# Redesigning a minibinder against a lipocalin-like protein

The target was a lipocalin-like domain-containing protein from Acetobacteraceae.

Target sequence: MKEKMIGIWRLVQVTARDPEGRIIPSEFGPTPIGTVQFDAERMMAALGDSRPPAAGETRFWVAYTGVWDFDGTVLSTRVDAAHPANRIGTDQVRQVRFEGARVVLQPPLRMVKGVVNHLELAWEKVG

Starting minibinder: MEELSEEELEEMIVRQLAPWIRAMPPELRRPELFRAYVREYAEDAGFDEEFVERVFERLMRELRR

Backbone model:
Amino acid sequence: MKEKMIGIWRLVQVTARDPEGRIIPSEFGPTPIGTVQFDAERMMAALGDSRPPAAGETRFWVAYTGVWDFDGTVLSTRVDAAHPANRIGTDQVRQVRFEGARVVLQPPLRMVKGVVNHLELAWEKVG
Amino acid sequence: MEELSEEELEEMIVRQLAPWIRAMPPELRRPELFRAYVREYAEDAGFDEEFVERVFERLMRELRR
């Protein structure tokens, strides 16, 4: 189970949908970038928007590390370092689906600026 | 703008999460994961752990119906 996740993965797509299934803009923008790495015990991820931010704003990005587990469907990480820092000490839970050479990670529902988001992040293995 | 009472906000979160959880595969409908779902739903609002626990308890009652 865990062996399928071990390696280095590149973020290739983020899809955000509203509760009616309509595609909506994500915080990661149209050209997201990111890397996640899993070894036998720990994972680390950094990902964000590749675009320059609007004047007066900062570029959207997130990162976290921690000890992870995977049972074939549920990926969980006990976070011990993060940006933004409010994730430190939490468990991050993602549903996992394999699609050919891609793995799709789906976080729980999130409220973002008053809009409920269903996110899927697609990753391709690069090493 | 009129603010929701704390109870109204808790009920709203449950109303959003319960049907989503019911639609999940069984592996994701395990109660030990539900607090993480509540935390992530409201992550940007910065609710404390007491609020998360109250929402979790309401969610469990709703899912048993």

Every structure and effect on binding described here was computed rather than measured, and is at best a reasonable guess.

## E40D

The first candidate shortened Glu40, in the binder's second helix, which formed salt bridges with the target's Arg94 and Arg110 and rested against Pro108. In the presence of E40D, predicted binding appeared diminished, and the starting design remained the parent. No reliable bound arrangement emerged. Aspartate keeps the charge but is one carbon shorter, so reach probably mattered here.

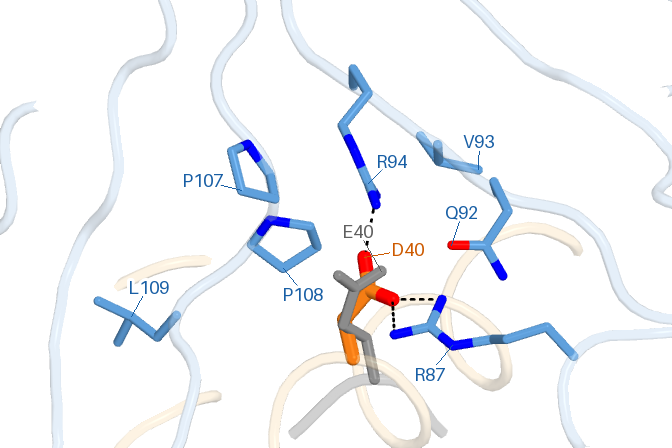
E40D near the target's Arg94 and Pro108, with the old side chain in gray, the new one in orange and target residues in blue. In every panel, a dashed line is a polar contact in that particular model; some don't hold up in repeat predictions, and the text doesn't count them.

## W20L

Leucine replaced Trp20, in the binder's first helix, which lay against the target's loop residues Pro108 and Leu109. With W20L, modelled binding suffered, and the replacement was dropped. The binder's placement became uncertain. Leucine is also hydrophobic, but perhaps could not cover the loop as the broad indole ring did.

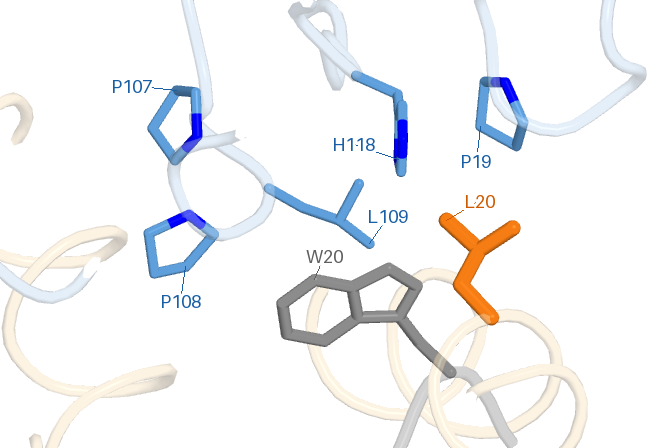
W20L beside the target's Pro108 and Leu109.

## D44W

Asp44, a second-helix residue paired with the target's Arg110, became tryptophan. It seemed that D44W left predicted affinity lower, so the parent stayed. The complex was too uncertain to inspect, but a bulky, uncharged ring may have been a poor substitute for an acid next to arginine.

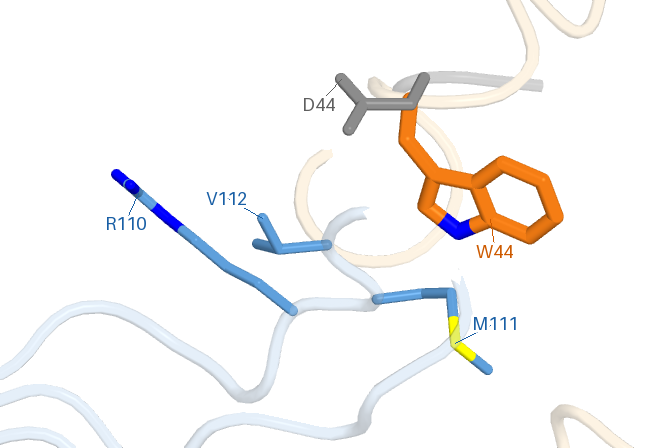
D44W with the target's Arg110, Met111 and Val112.

## Y37R

Tyr37, also in the second helix, leaned on the target's Pro108 and was changed to arginine. Here Y37R lowered computed binding and was not kept. The candidate had no dependable position on the target. Aromatic rings stack well on proline, and a flexible, charged chain presumably offered no equivalent surface.

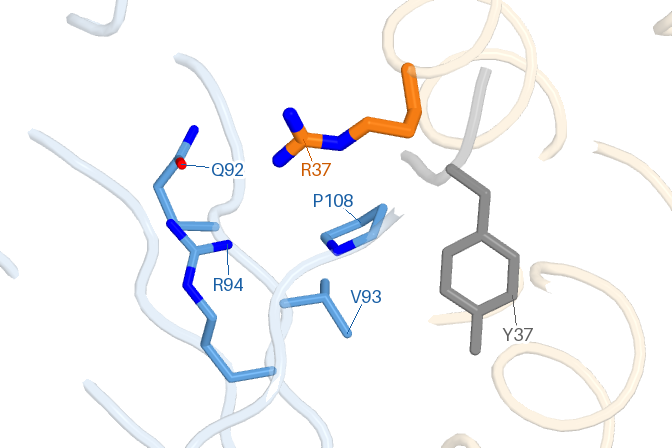
Y37R near the target's Val93, Arg94 and Pro108.

## E40L

This candidate put leucine at binder position 40, removing the acid that paired with the target's Arg94 and Arg110. With E40L, predicted binding came out weaker than for the parent, which was retained. No trustworthy contacts could be read. Leucine might still suit the target's Pro108, but it cannot form a salt bridge, suggesting that charge mattered as well as length.

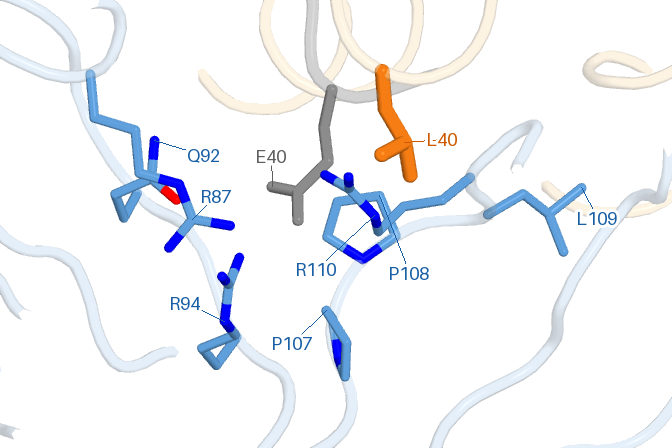
E40L laid onto the parent's pose, near the target's Arg94, Pro108 and Arg110.

## Y37L

Leucine next replaced the binder's Tyr37, the ring against the target's Pro108. In the presence of Y37L, modelled binding appeared reduced, and tyrosine stayed. How this candidate would dock was unclear. With both arginine and leucine falling short, the position seemed to favor a flat ring over greasiness alone.

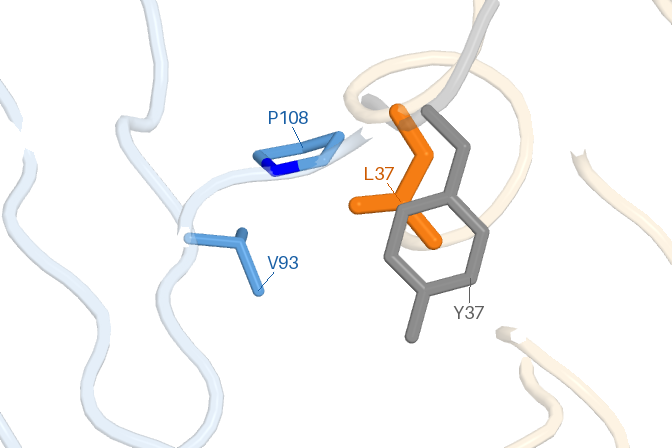
Y37L beside the target's Val93 and Pro108.

## Y41F

Tyr41, in the binder's second helix, sat among the target's Leu109, Met111 and Val116, with a backbone-to-backbone hydrogen bond to Met111. Phenylalanine removed only its hydroxyl. As for the effect of Y41F, predicted binding improved greatly, and this candidate became the parent.

Phe41 kept the same contacts. Elsewhere, the binder's Met1 and Met12 reached the target's Met111, and its Arg30 met Val74. Binder residues Glu27 and Leu28 left the target's Thr73 and Val74, respectively, and Glu40 lost its bridge to Arg110. A likely reason for the gain was that this hydrophobic patch preferred a ring with no polar group to pull out of water.

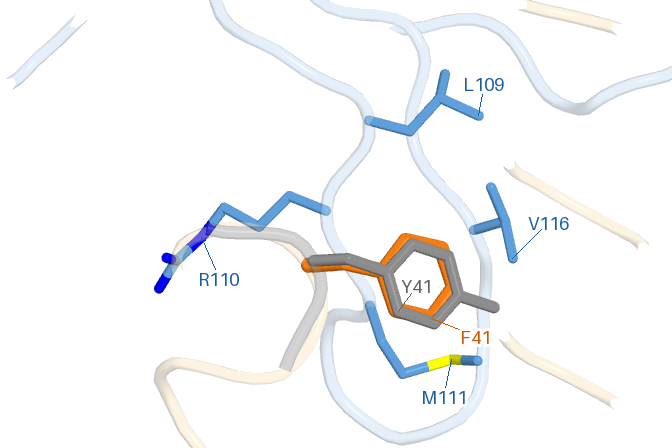
Y41F among the target's Leu109, Met111 and Val116.

## D44E

The binder's Asp44, paired with the target's Arg110 and close to the target's like-charged Glu27, was lengthened to glutamate. D44E seemed to leave computed affinity far lower, and was set aside.

Glu44 bridged to both Arg87 and Arg110 on the target, while the binder's Glu40 lost the bridge to Arg87 that it had in the parent. Binder residues Met1 and Arg30 also slipped off Met111 and Val74. In this setting the acids may have competed for a partner, although the contacts hardly explained so large a drop.

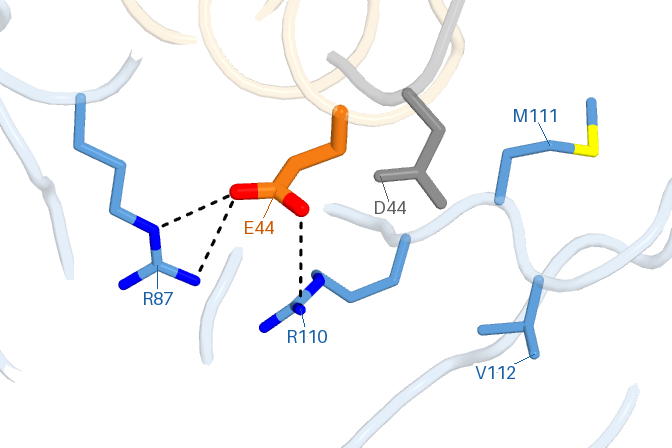
D44E near the target's Arg87 and Arg110.

## I13S/Q16I/R30K/E43S

Four binder residues changed together. In the first helix, Ile13 had no lasting target contact and Gln16 touched Val116. The loop residue Arg30 paired with the target's Asp71 and lay on Val74, while Glu43, in the second helix, bridged to Arg87 and Arg110. Here I13S/Q16I/R30K/E43S kept predicted binding about steady, and the parent was retained.

Ser13 made no stable contact, Ile16 still touched Val116, Lys30 disengaged and Ser43 only grazed the target. The binder's Asp44 also lost its bridge to Arg110. In return, its Leu28 and Arg39 met the target's Val74 and Thr90, and Phe41 gained a backbone hydrogen bond with Leu109. Either the lost salt bridges were dispensable or the gains offset them.

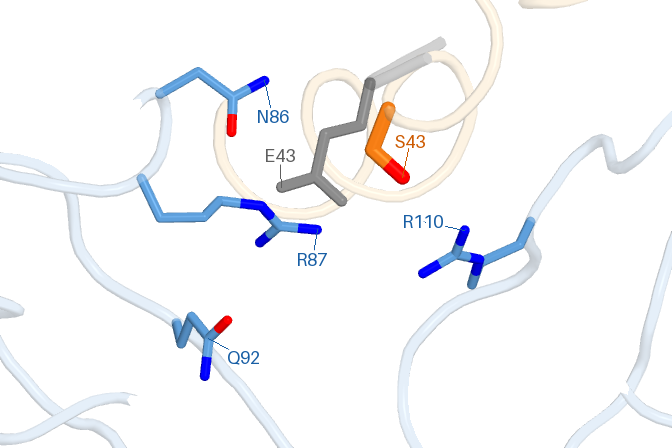
E43S with the target's Asn86, Arg87 and Arg110.

## Y37L/E40I/F41Y/E43D

These replacements all fell in the binder's second helix. Tyr37 and Glu40 touched the target's Pro108, Glu40 and Glu43 paired with its arginines, and Phe41 occupied the patch around Met111. With Y37L/E40I/F41Y/E43D, modelled binding came out far weaker than for the parent, and the set was discarded.

No convincing complex was predicted. The loss could not be assigned to one replacement, though Y37L had already been unfavorable alone and F41Y reversed the earlier gain.

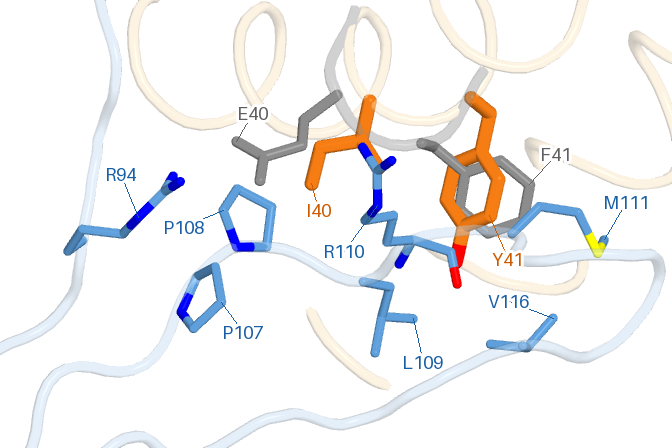
E40I and F41Y laid onto the parent's pose, near the target's Arg94, Pro108, Leu109 and Met111.

## E2F

Glu2, in the binder's N-terminal loop, had no consistent contact with the target and became phenylalanine. In the presence of E2F, predicted binding appeared enhanced, making this the new parent. Phe2 found no stable partner either, and neighboring Met1 lost its hold on the target's Met111. The contacts did not explain the improvement.

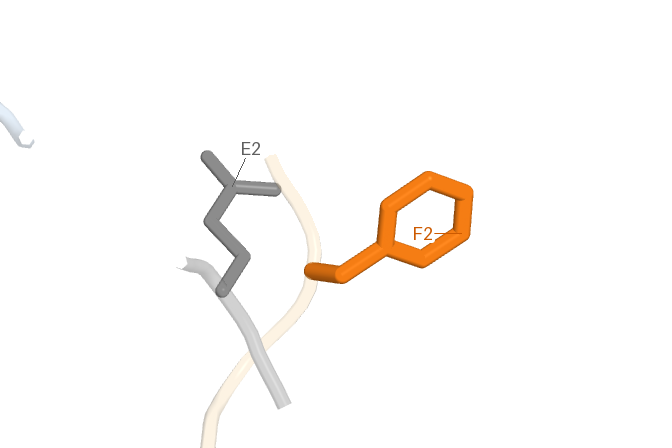
E2F, with no target residue close enough to be drawn.

## Q16F

Phenylalanine replaced Gln16, the first-helix residue against the target's Val116. In the case of Q16F, computed binding suffered, and glutamine stayed. Phe16 kept Val116 and added the target's Pro19, while the binder's Glu40 settled against Arg110 and its Asp44 moved clear of the target's Glu27. These shifts looked harmless, so the cause was unclear, though the ring may have been too bulky.

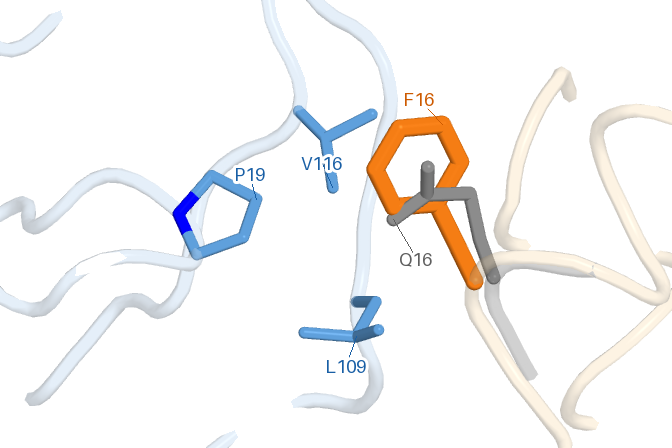
Q16F with the target's Pro19, Leu109 and Val116.

## F41L

The binder's Phe41, set against the target's Leu109, Met111 and Val116, became leucine. It seemed that F41L left predicted affinity much lower, and the parent stood.

Leu41 still touched Leu109 and Met111 but lost Val116 and the backbone hydrogen bond. First-helix contacts shifted too: Met12 moved from the target's Met111 to Val116, Gln16 reached Pro19 and His118, and Trp20 lost Leu109. The phenyl ring probably both filled the patch and kept the neighboring helix seated.

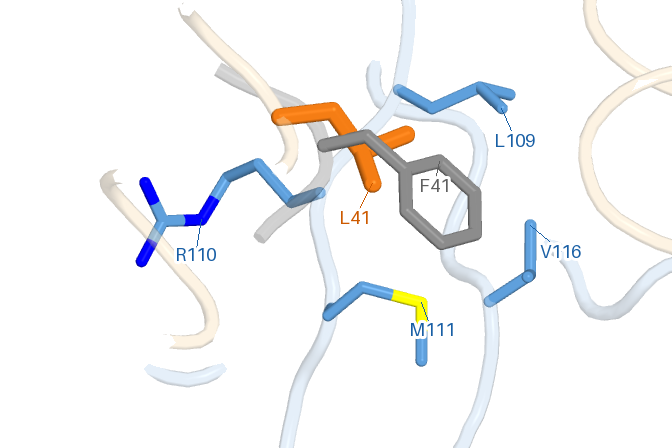
F41L among the target's Leu109, Met111 and Val116.

## E40I

Isoleucine was now tried alone at the binder's Glu40, which bridged to the target's Arg87 and Arg94 and lay on Pro108. Here E40I sharply lowered modelled binding and was rejected. The binder could not be placed with any certainty. Together with aspartate and leucine, this pointed to a need for both the charge and the length of glutamate.

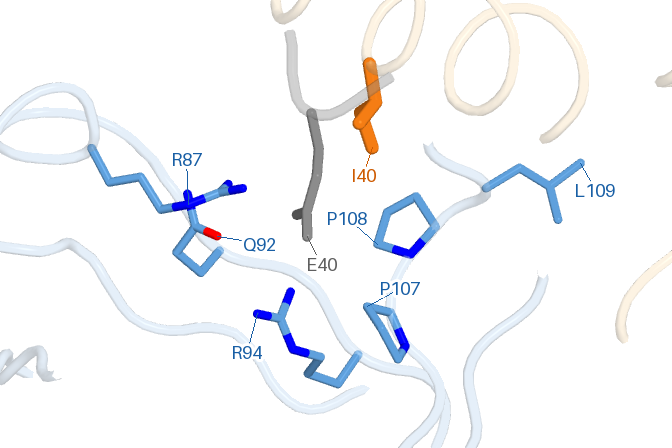
E40I near the target's Arg87, Arg94 and Pro108.

## E27S/E32R/L33F/D44E

The binder's own Glu27, in a loop, and Glu32, in the second helix, had no lasting target contacts. Further along that helix, Leu33 lay on the target's Val74 and Val93, and Asp44 paired with Arg110. With E27S/E32R/L33F/D44E, predicted binding came out stronger than for the parent, and all four were carried forward.

Ser27 only brushed the target, Arg32 had no steady partner, and Phe33 covered the same valines with a larger side chain. Glu44 now lay against the target's Val112 and Lys113 and hydrogen-bonded to the Lys113 backbone, though it remained near the target's Glu27. In the binder's loop, Pro25 gained Thr73 and Gln95 and Leu28 gained Val74, which Arg30 left. The binder's Glu40 lost its bridge to Arg87, and Glu43 a hydrogen bond to Asn86.

No single replacement could take the credit. D44E alone had been very unfavorable, with different partners, so its effect probably depended on its surroundings.

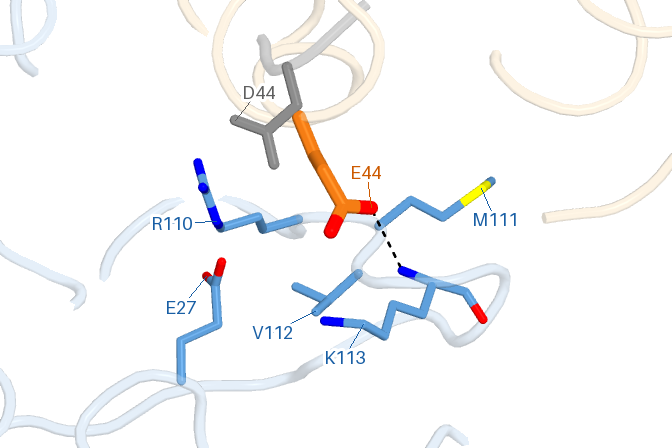
D44E with the target's Glu27, Arg110, Val112 and Lys113.

## R30Y

The binder's loop residue Arg30, by now without a stable target contact, became tyrosine. In the presence of R30Y, computed binding appeared diminished, so arginine stayed. Tyr30 did not engage the target either, leaving no explanation in the contacts.

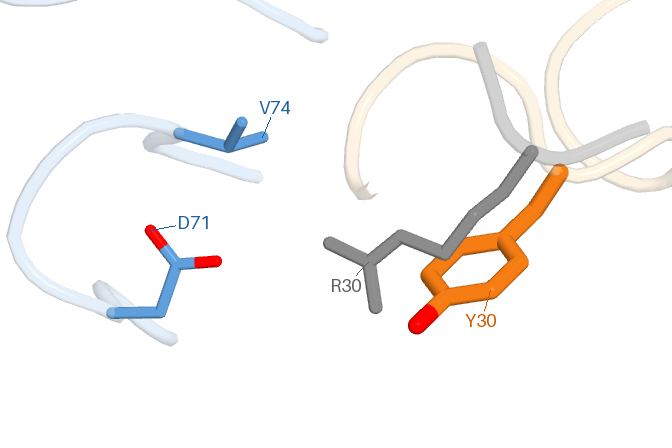
R30Y near the target's Asp71 and Val74.

## M60V

Valine replaced Met60, a third-helix residue with no persistent target contact. As for M60V, predicted binding was essentially unaffected, and the parent was kept. Val60 also stayed out of the interface, consistent with a position that had little say in binding.

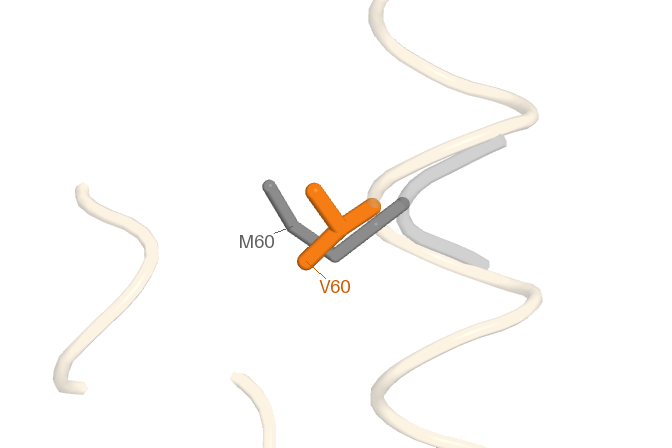
M60V, with no target residue near enough to be shown.

## E44L

The binder's Glu44, which touched the target's Val112 and Lys113 and hydrogen-bonded to the latter's backbone, became leucine. E44L seemed to leave expected affinity far lower, and was not adopted.

Leu44 kept only Val112. The target's Arg110 also switched its salt bridge from the binder's Glu43 to Glu40. A leucine side chain cannot accept a hydrogen bond, and that loss apparently outweighed any relief from repulsion by the target's Glu27.

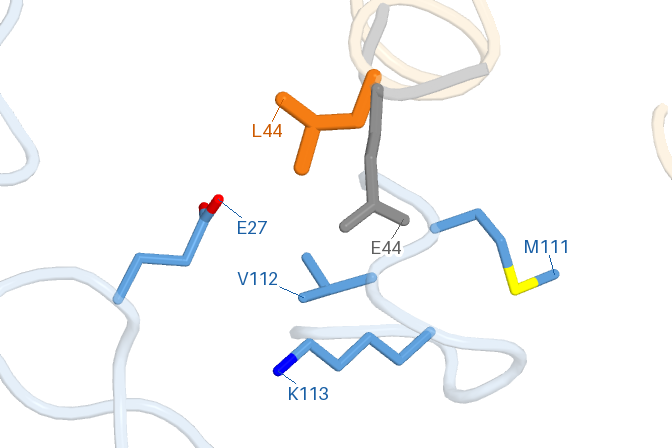
E44L beside the target's Glu27, Val112 and Lys113.

## M24L

Met24, a binder loop residue that just skimmed the target's Gln95, became leucine. Here M24L kept modelled binding roughly steady and was not carried forward. Leu24 made the same glancing contact, while neighboring Pro25 lost the target's Thr73. This edge of the interface seemed to tolerate either hydrophobic side chain.

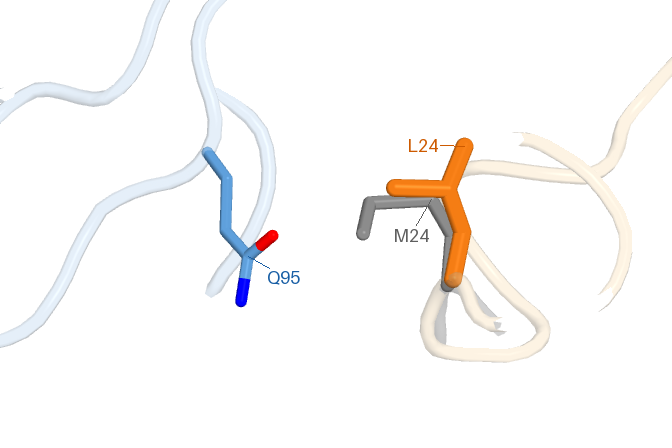
M24L next to the target's Gln95.

## The final design

The best design was E2F/E27S/E32R/L33F/Y41F/D44E. It was predicted to bind far better than the starting minibinder, with a confidently modelled interface.

Final sequence: MFELSEEELEEMIVRQLAPWIRAMPPSLRRPRFFRAYVREFAEEAGFDEEFVERVFERLMRELRR

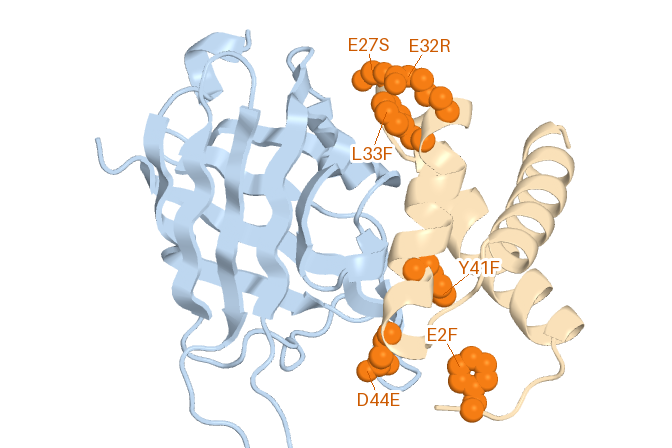
The whole final complex, with the target in pale blue, the binder in pale orange and side chains that differ from the start as orange spheres.

## What this target wants from a binder

The predictions favored aromatic rings along the target's hydrophobic surface. The clearest case was the binder's Phe41 against Leu109, Met111 and Val116, where both tyrosine and leucine did much worse. The binder's Trp20 and Tyr37 covered the target's Pro108, and neither tolerated leucine. Phe33 lay on the target's Val74 and Val93, though its contribution was never isolated.

Beside these rings, the predictions favored well-placed acids. Binder position 40 needed glutamate, within reach of the target's Arg94. Position 44 did better with an acid than with a hydrophobic residue: aspartate paired with Arg110 in the earlier parents, and glutamate reached the Lys113 backbone in the final design. The binder's Glu43 paired with Arg87 and Arg110, but gave way to serine in one combination at no net cost.

The changes to avoid, according to the predictions, were making positions 40 or 44 hydrophobic, shortening Glu40, removing the central rings, and placing aromatics at 16 or 30. Extra contacts did not guarantee stronger predicted binding, and E2F helped without making any.